Student: The target is a YdhG-like domain-containing protein from Gammaproteobacteria: MKTEIYDKLDTYPLTAAQHFRTIRNLIFAVAKENALGEVEESLKWNEPSYRTKGGSTVRIDWKNKEPEHIKVYFHCQSVLVETFREIYPDEFIYEGKRAIVIALTGNMNTAALAHCLTLALKYHSIKTLPLLGA

The starting nanobody is: QLQLVESGGGLVQAGGSLRLSCTASGRTYEMGWFRQGPGKEREFVALITGRGGSTYYADSVKGRFTISRDNAKNTLYLQMNSLKSEDTAVYYCAADVYDSSTGLYRTYWGKGTRVTVSS

A model of the two together, with the target as the first chain:
Amino acid sequence: MKTEIYDKLDTYPLTAAQHFRTIRNLIFAVAKENALGEVEESLKWNEPSYRTKGGSTVRIDWKNKEPEHIKVYFHCQSVLVETFREIYPDEFIYEGKRAIVIALTGNMNTAALAHCLTLALKYHSIKTLPLLGA
Amino acid sequence: QLQLVESGGGLVQAGGSLRLSCTASGRTYEMGWFRQGPGKEREFVALITGRGGSTYYADSVKGRFTISRDNAKNTLYLQMNSLKSEDTAVYYCAADVYDSSTGLYRTYWGKGTRVTVSS
């Protein structure tokens, strides 16, 4: 994990930082399991950002304006969130075309989230498939 | 600068118990325990929230470990029961402090206390 990401996490409450670590670990795990190559980790617009060569960028952030949630952001012009809403209508709260909203209380459905992250990281190879091949 | 001092680490046989303590030099919001095994990255063990005292555990320690805090003493505890060799690690205390001027937090880390579980 890069120093700038550690510094960003140090501004979160511990609960949000731990949810962040879980989501980040899923990103690296699905990239490895699917042989997607290196995961590029950076700060984009002060938000931790994750990308593979053939994928769409995934961003993760906690905002003090919404302190009880952490969000996973996807490119709003993609069909990613629309697809997630179709295949997982009851598993997550969604924000428009741009985010999965995860409550900091309760259990995270890591299997469903890993699947969503896989679709994002493979996006350009699957973007023309019905439901992204899900 | 908040200081966190862990104590209570040591050598213990598998199946045994150990209690870790962490004393903070000032008021904190959330507190937690993390650990780092040989050749591994630091991993989450347990945390306790400041409001309501809700607790969260890593799956690998659920039912065996109990986190608690004494706010009057600024002290965090980890009761570790049914210890396994896989629990061998340096255990780190973590705490955050809320900054009302920014609405953000700052996380502080202890230096760690070593726990070795022998078979």

All structures and binding effects here are computed estimates that only experiments could confirm.

How does the binder fare with Y to F at position 56 and A to G at position 94, numbering sequentially along each chain?

Tutor: It ranks lower than the start, which remains the reference. Binder A94 rests against target L14, whereas glycine hardly reaches it. Binder position 56 only grazes the target with either ring, so the missing methyl group is the likelier cause, though neither mutation is isolated.

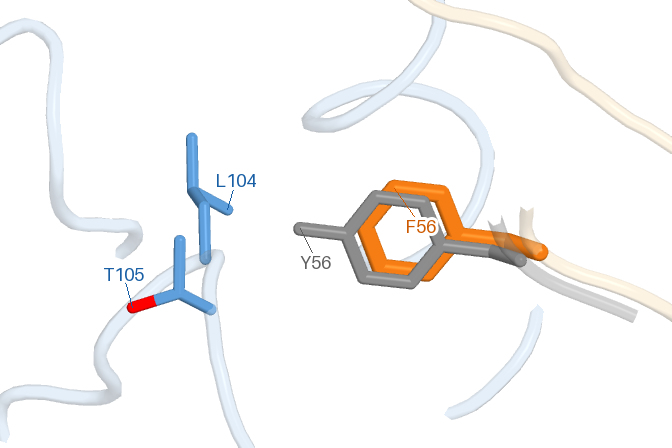
Y to F at position 56 near target L104 and T105, with the old side chain gray, the new one orange and target residues blue. These views use one predicted model apiece and draw its polar contacts as dashes; the description keeps to bonds found in a majority of the models.

Student: What about E to D at position 30 and D to N at position 96?

Tutor: This candidate ranks higher and becomes the reference. Binder D30 keeps the hydrogen bonds to the backbone of target L14 and T15, but loses the one to T15's side chain. Binder N96 still bonds to L14's backbone, and adds a backbone bond to target Y12 and packing against P13. Asparagine can donate hydrogen bonds, unlike charged aspartate, which may suit this exposed backbone. Binder F34 also gains contact with target R21.

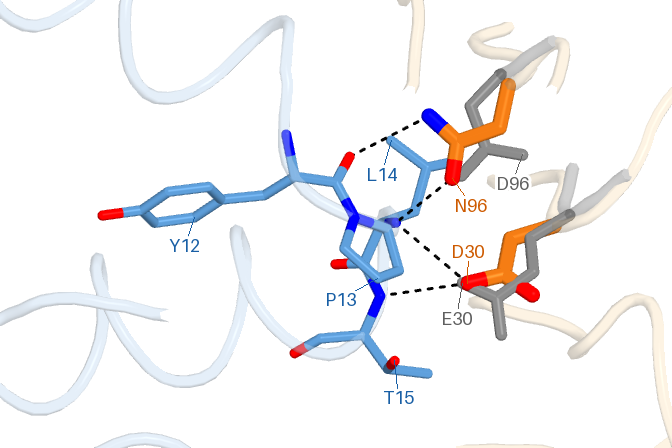
E to D at position 30 and D to N at position 96, beside target Y12 through T15.

Student: And N to D at position 96 with Y to F at position 105?

Tutor: That ranks far lower, with no reliable pose. In the reference, binder N96 bonds to the target backbone, while binder Y105 lies against target Y12, P13 and W62. Replacing a donor with a negative charge may hurt, but this pair cannot separate that from losing tyrosine's hydroxyl.

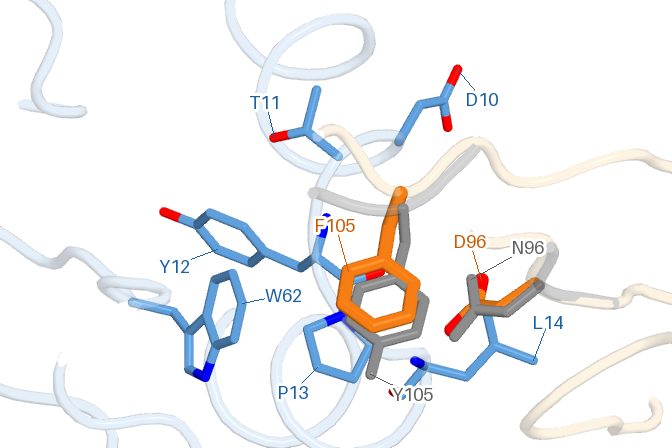
N to D at position 96 and Y to F at position 105, laid onto the reference pose near target D10 through L14 and W62.

Student: What comes of L to I at position 47 and R to Y at position 106?

Tutor: The candidate ranks far lower, and its placement is uncertain. Binder L47 normally sits against target L14 and T15, while binder R106 only brushes target D10. Isoleucine branches closer to the backbone and may fit poorly, though the tyrosine could also be responsible.

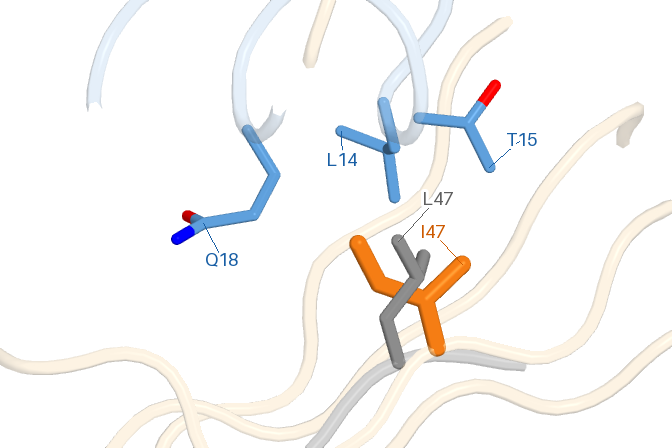
L to I at position 47, with target L14, T15 and Q18.

Student: How about G to W at position 50, R to D at position 51 and R to K at position 106?

Tutor: Together they rank higher, and all three carry forward. Binder positions 50 and 51 have no lasting target contact before or after, and 106 still skims target D10. Elsewhere, binder E41 gains a salt bridge to target R24, and binder W109 a hydrogen bond to D10. Binder D30 loses its bonds to the target backbone, and binder G103 its bond to target N64. These mixed shifts offer no clear explanation.

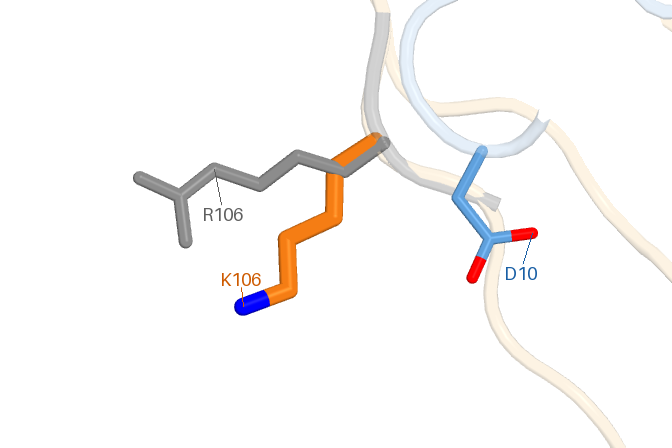
R to K at position 106, beside target D10.

Student: On this reference, what do N to D at position 96 and Y to F at position 105 do?

Tutor: Again the pair ranks far lower, without a dependable pose. The intervening mutations do not rescue it, perhaps because binder N96's bonds to target Y12 and L14 still matter.

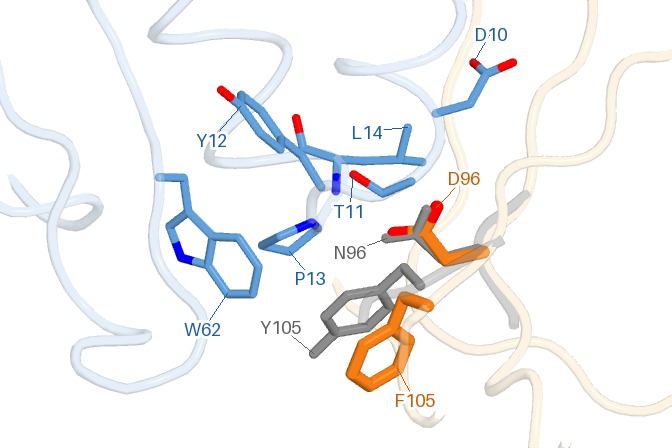
Y to F at position 105 and N to D at position 96, overlaid on the reference pose by target D10 through L14 and W62.

Student: What about L to Q at position 104 and T to N at position 107?

Tutor: It ranks far lower and cannot be placed confidently. In the reference, binder L104 leans on target N64, and binder T107 packs against target D10, bonding to its backbone through both main chain and side chain. Either new amide might disrupt that fit.

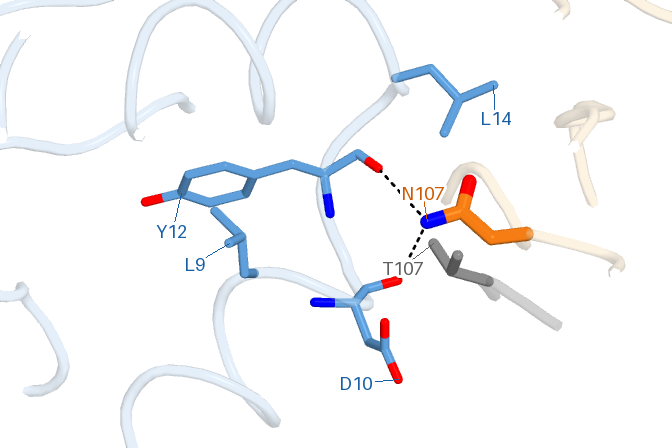
T to N at position 107, among target L9, D10, Y12 and L14.

Student: And W to S at position 50, D to S at position 51 and S to I at position 54?

Tutor: This one ranks lower. None of these binder residues, old or new, touches the target consistently, so the contacts leave the drop unexplained.

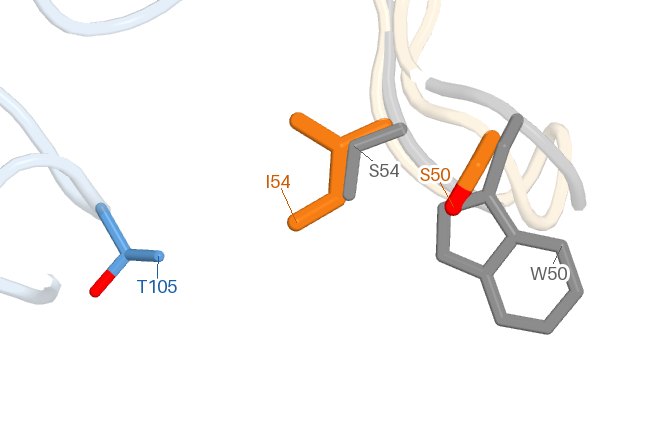
S to I at position 54 and W to S at position 50, with target T105.

Student: What happens with G to I at position 32 and L to E at position 47?

Tutor: The result ranks far lower, and no trustworthy pose emerges. Both binder positions lie near target L14. Isoleucine may crowd the space glycine leaves, while glutamate would put a charge against a nonpolar side chain.

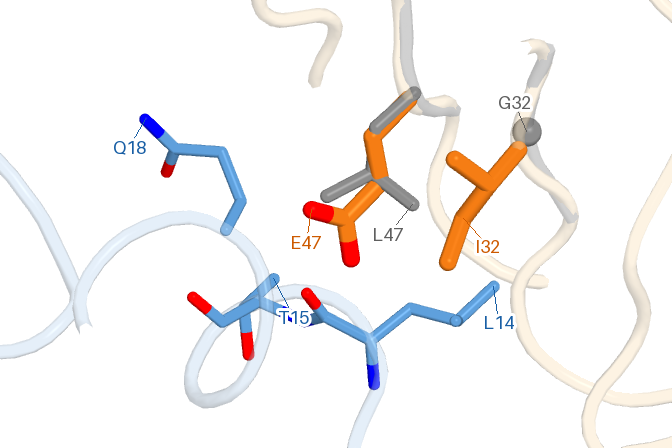
L to E at position 47 and G to I at position 32, laid onto the reference pose near target L14, T15 and Q18.

Student: How do L to N at position 47, A to Y at position 95 and T to M at position 107 fare?

Tutor: They rank far lower. Binder N47 scarcely reaches target L14 and T15, and binder Y95 loses alanine's light touch on L14. Binder M107 contacts target D10 and L14 but lacks threonine's hydrogen bonds. Despite some new contacts elsewhere, binder N96 loses part of its hold and binder E41 its salt bridge, suggesting that the damage is spread out.

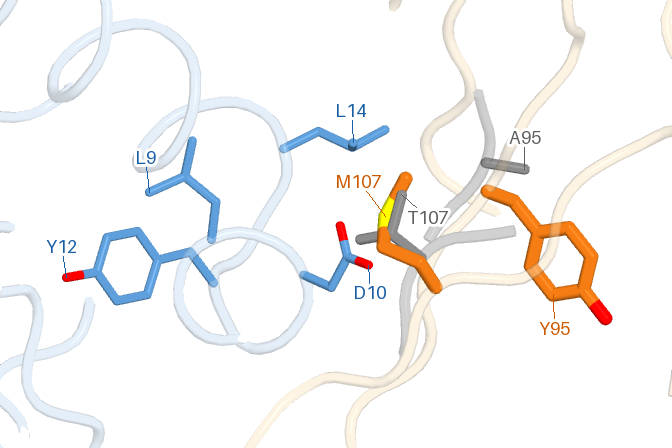
T to M at position 107 and A to Y at position 95, with target L9, D10, Y12 and L14.

Student: What about L to Q at position 104 with T to L at position 107?

Tutor: That also ranks far lower, leaving the pose unresolved. Leucine lacks the hydroxyl that binder T107 offers target D10's backbone. All three replacements of this threonine fare badly, suggesting that its small, polar shape matters, but each comes with other mutations, twice with binder Q104.

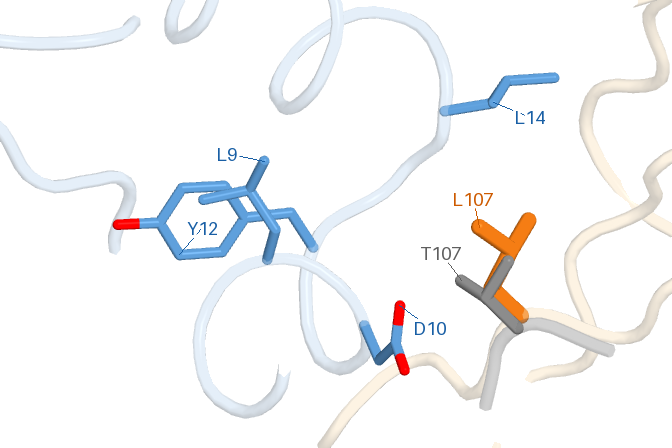
T to L at position 107, near target L9, D10, Y12 and L14.

Student: And Y to G at position 29 with K to R at position 106?

Tutor: It ranks higher, making it the new reference. Binder position 29 has no persistent target contact either way, and the restored arginine only grazes target D10, as lysine does. The contacts do not account for the gain.

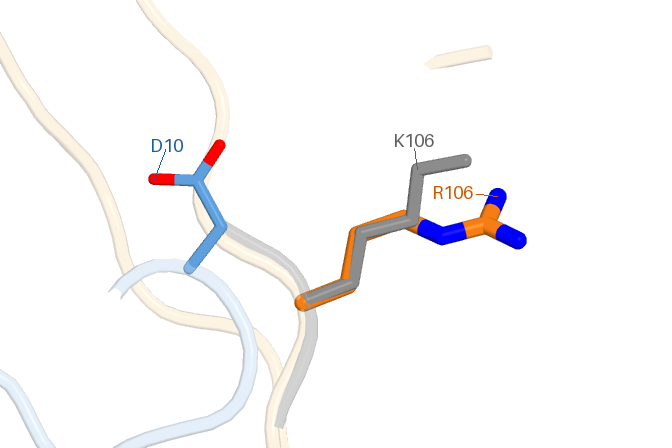
K to R at position 106, next to target D10.

Student: What do D to M at position 30 and Y to F at position 105 give?

Tutor: The ranking is about level, so the reference stays. Binder M30 keeps contact with target L14 and adds T15, which binder Y56 now meets too. Binder F105 preserves the backbone bond to target T11 and the packing against Y12, P13 and W62. The hydroxyl looks dispensable here, which points to binder D96 in the earlier paired drops. Since the start does dock with D96, its cost may depend on neighbours such as binder D30.

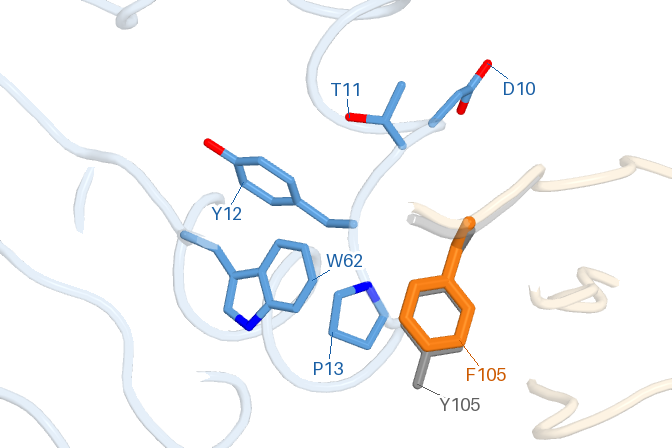
Y to F at position 105, with target D10 through P13 and W62.

Student: How about Y to W at position 56 and Y to L at position 105?

Tutor: This candidate ranks far lower. Binder W56 makes fuller contact with target T15, but binder L105 retains only target P13, losing Y12, W62 and the bond to T11. The binder also loses N96's bond to target Y12 and contacts with target N64. An aromatic ring at 105 probably supports this whole patch.

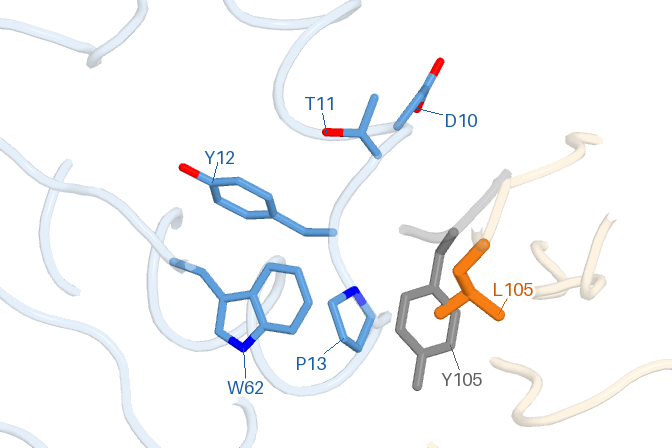
Y to L at position 105, with target D10 through P13 and W62.

Student: What about N to F at position 96 and G to A at position 103?

Tutor: It ranks far lower and docks differently. Binder F96 trades asparagine's hydrogen bonds for packing against the target's T15, L104 and T105. Binder position 103 leaves target W62 and N64 to bond with Q18 through its backbone. Losing the polar anchor at 96 may permit this rearrangement.

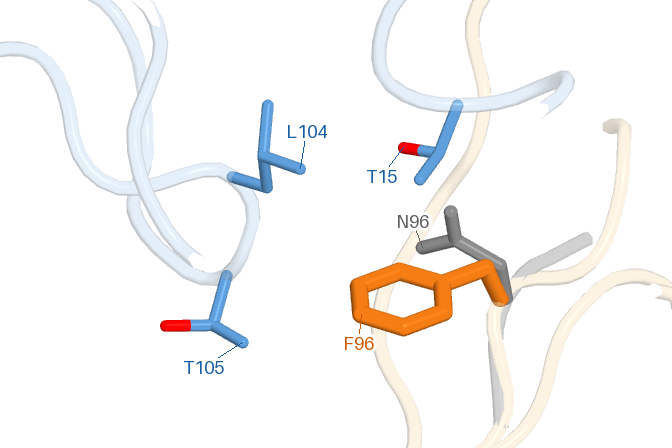
N to F at position 96 near target T15, L104 and T105, with the old binder laid onto the new pose.

Student: And G to P at position 103 with L to N at position 104?

Tutor: The pair ranks lower. Binder P103 gains a backbone bond to target N64 as binder T102 loses its own. Binder N104 keeps leucine's contact with target T11 but not N64, and binder Y105's backbone bond to T11 disappears. Proline's rigidity or the lost leucine may shift the loop.

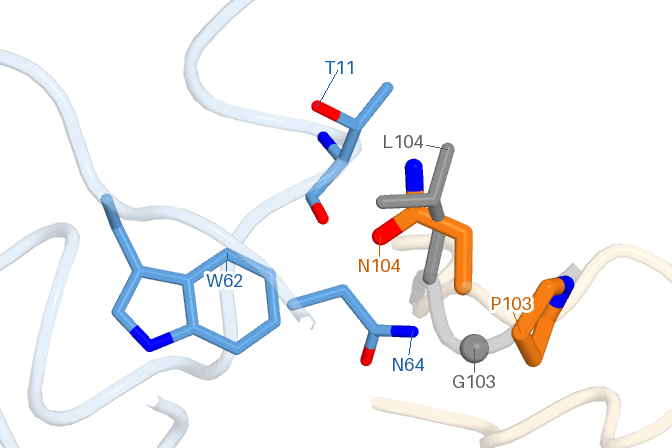
L to N at position 104 and G to P at position 103, beside target T11, W62 and N64.

Student: Which candidate is best overall?

Tutor: The current reference, which differs from the start by G29, D30, W50, D51 and N96. It ranks far higher than the start and has a confident predicted interface: QLQLVESGGGLVQAGGSLRLSCTASGRTGDMGWFRQGPGKEREFVALITWDGGSTYYADSVKGRFTISRDNAKNTLYLQMNSLKSEDTAVYYCAANVYDSSTGLYRTYWGKGTRVTVSS

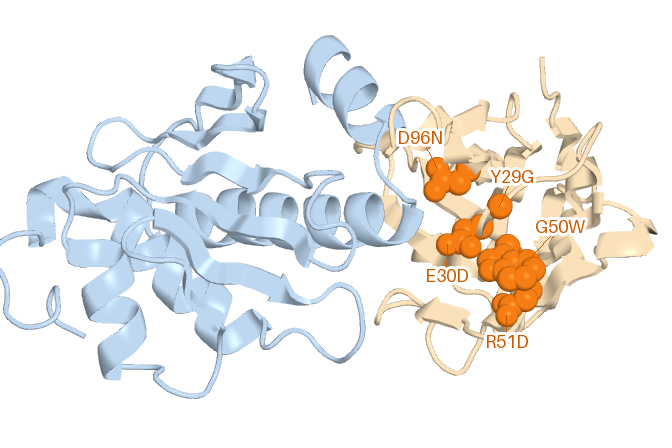
The whole final complex, with the target pale blue, the binder pale orange and side chains that differ from the start as orange spheres.

Student: What does this target want from a binder?

Tutor: The predictions favor hydrogen bonds to the target backbone from D10 to L14, with nonpolar packing around L14. On the binder, that means asparagine at 96, threonine at 107, an aromatic ring at 105 and leucines at 47 and 104. Binder F34, F44 and E41 add support at target R21, Q18 and R24, respectively, while binder position 30 appears tolerant.

They disfavor aspartate or phenylalanine at 96, polar replacements at 47 or 104, and losing the ring at 105 or the threonine at 107. Added bulk at 32 or 95 is suspect too. Because every candidate combines mutations, these preferences for individual positions remain inferences.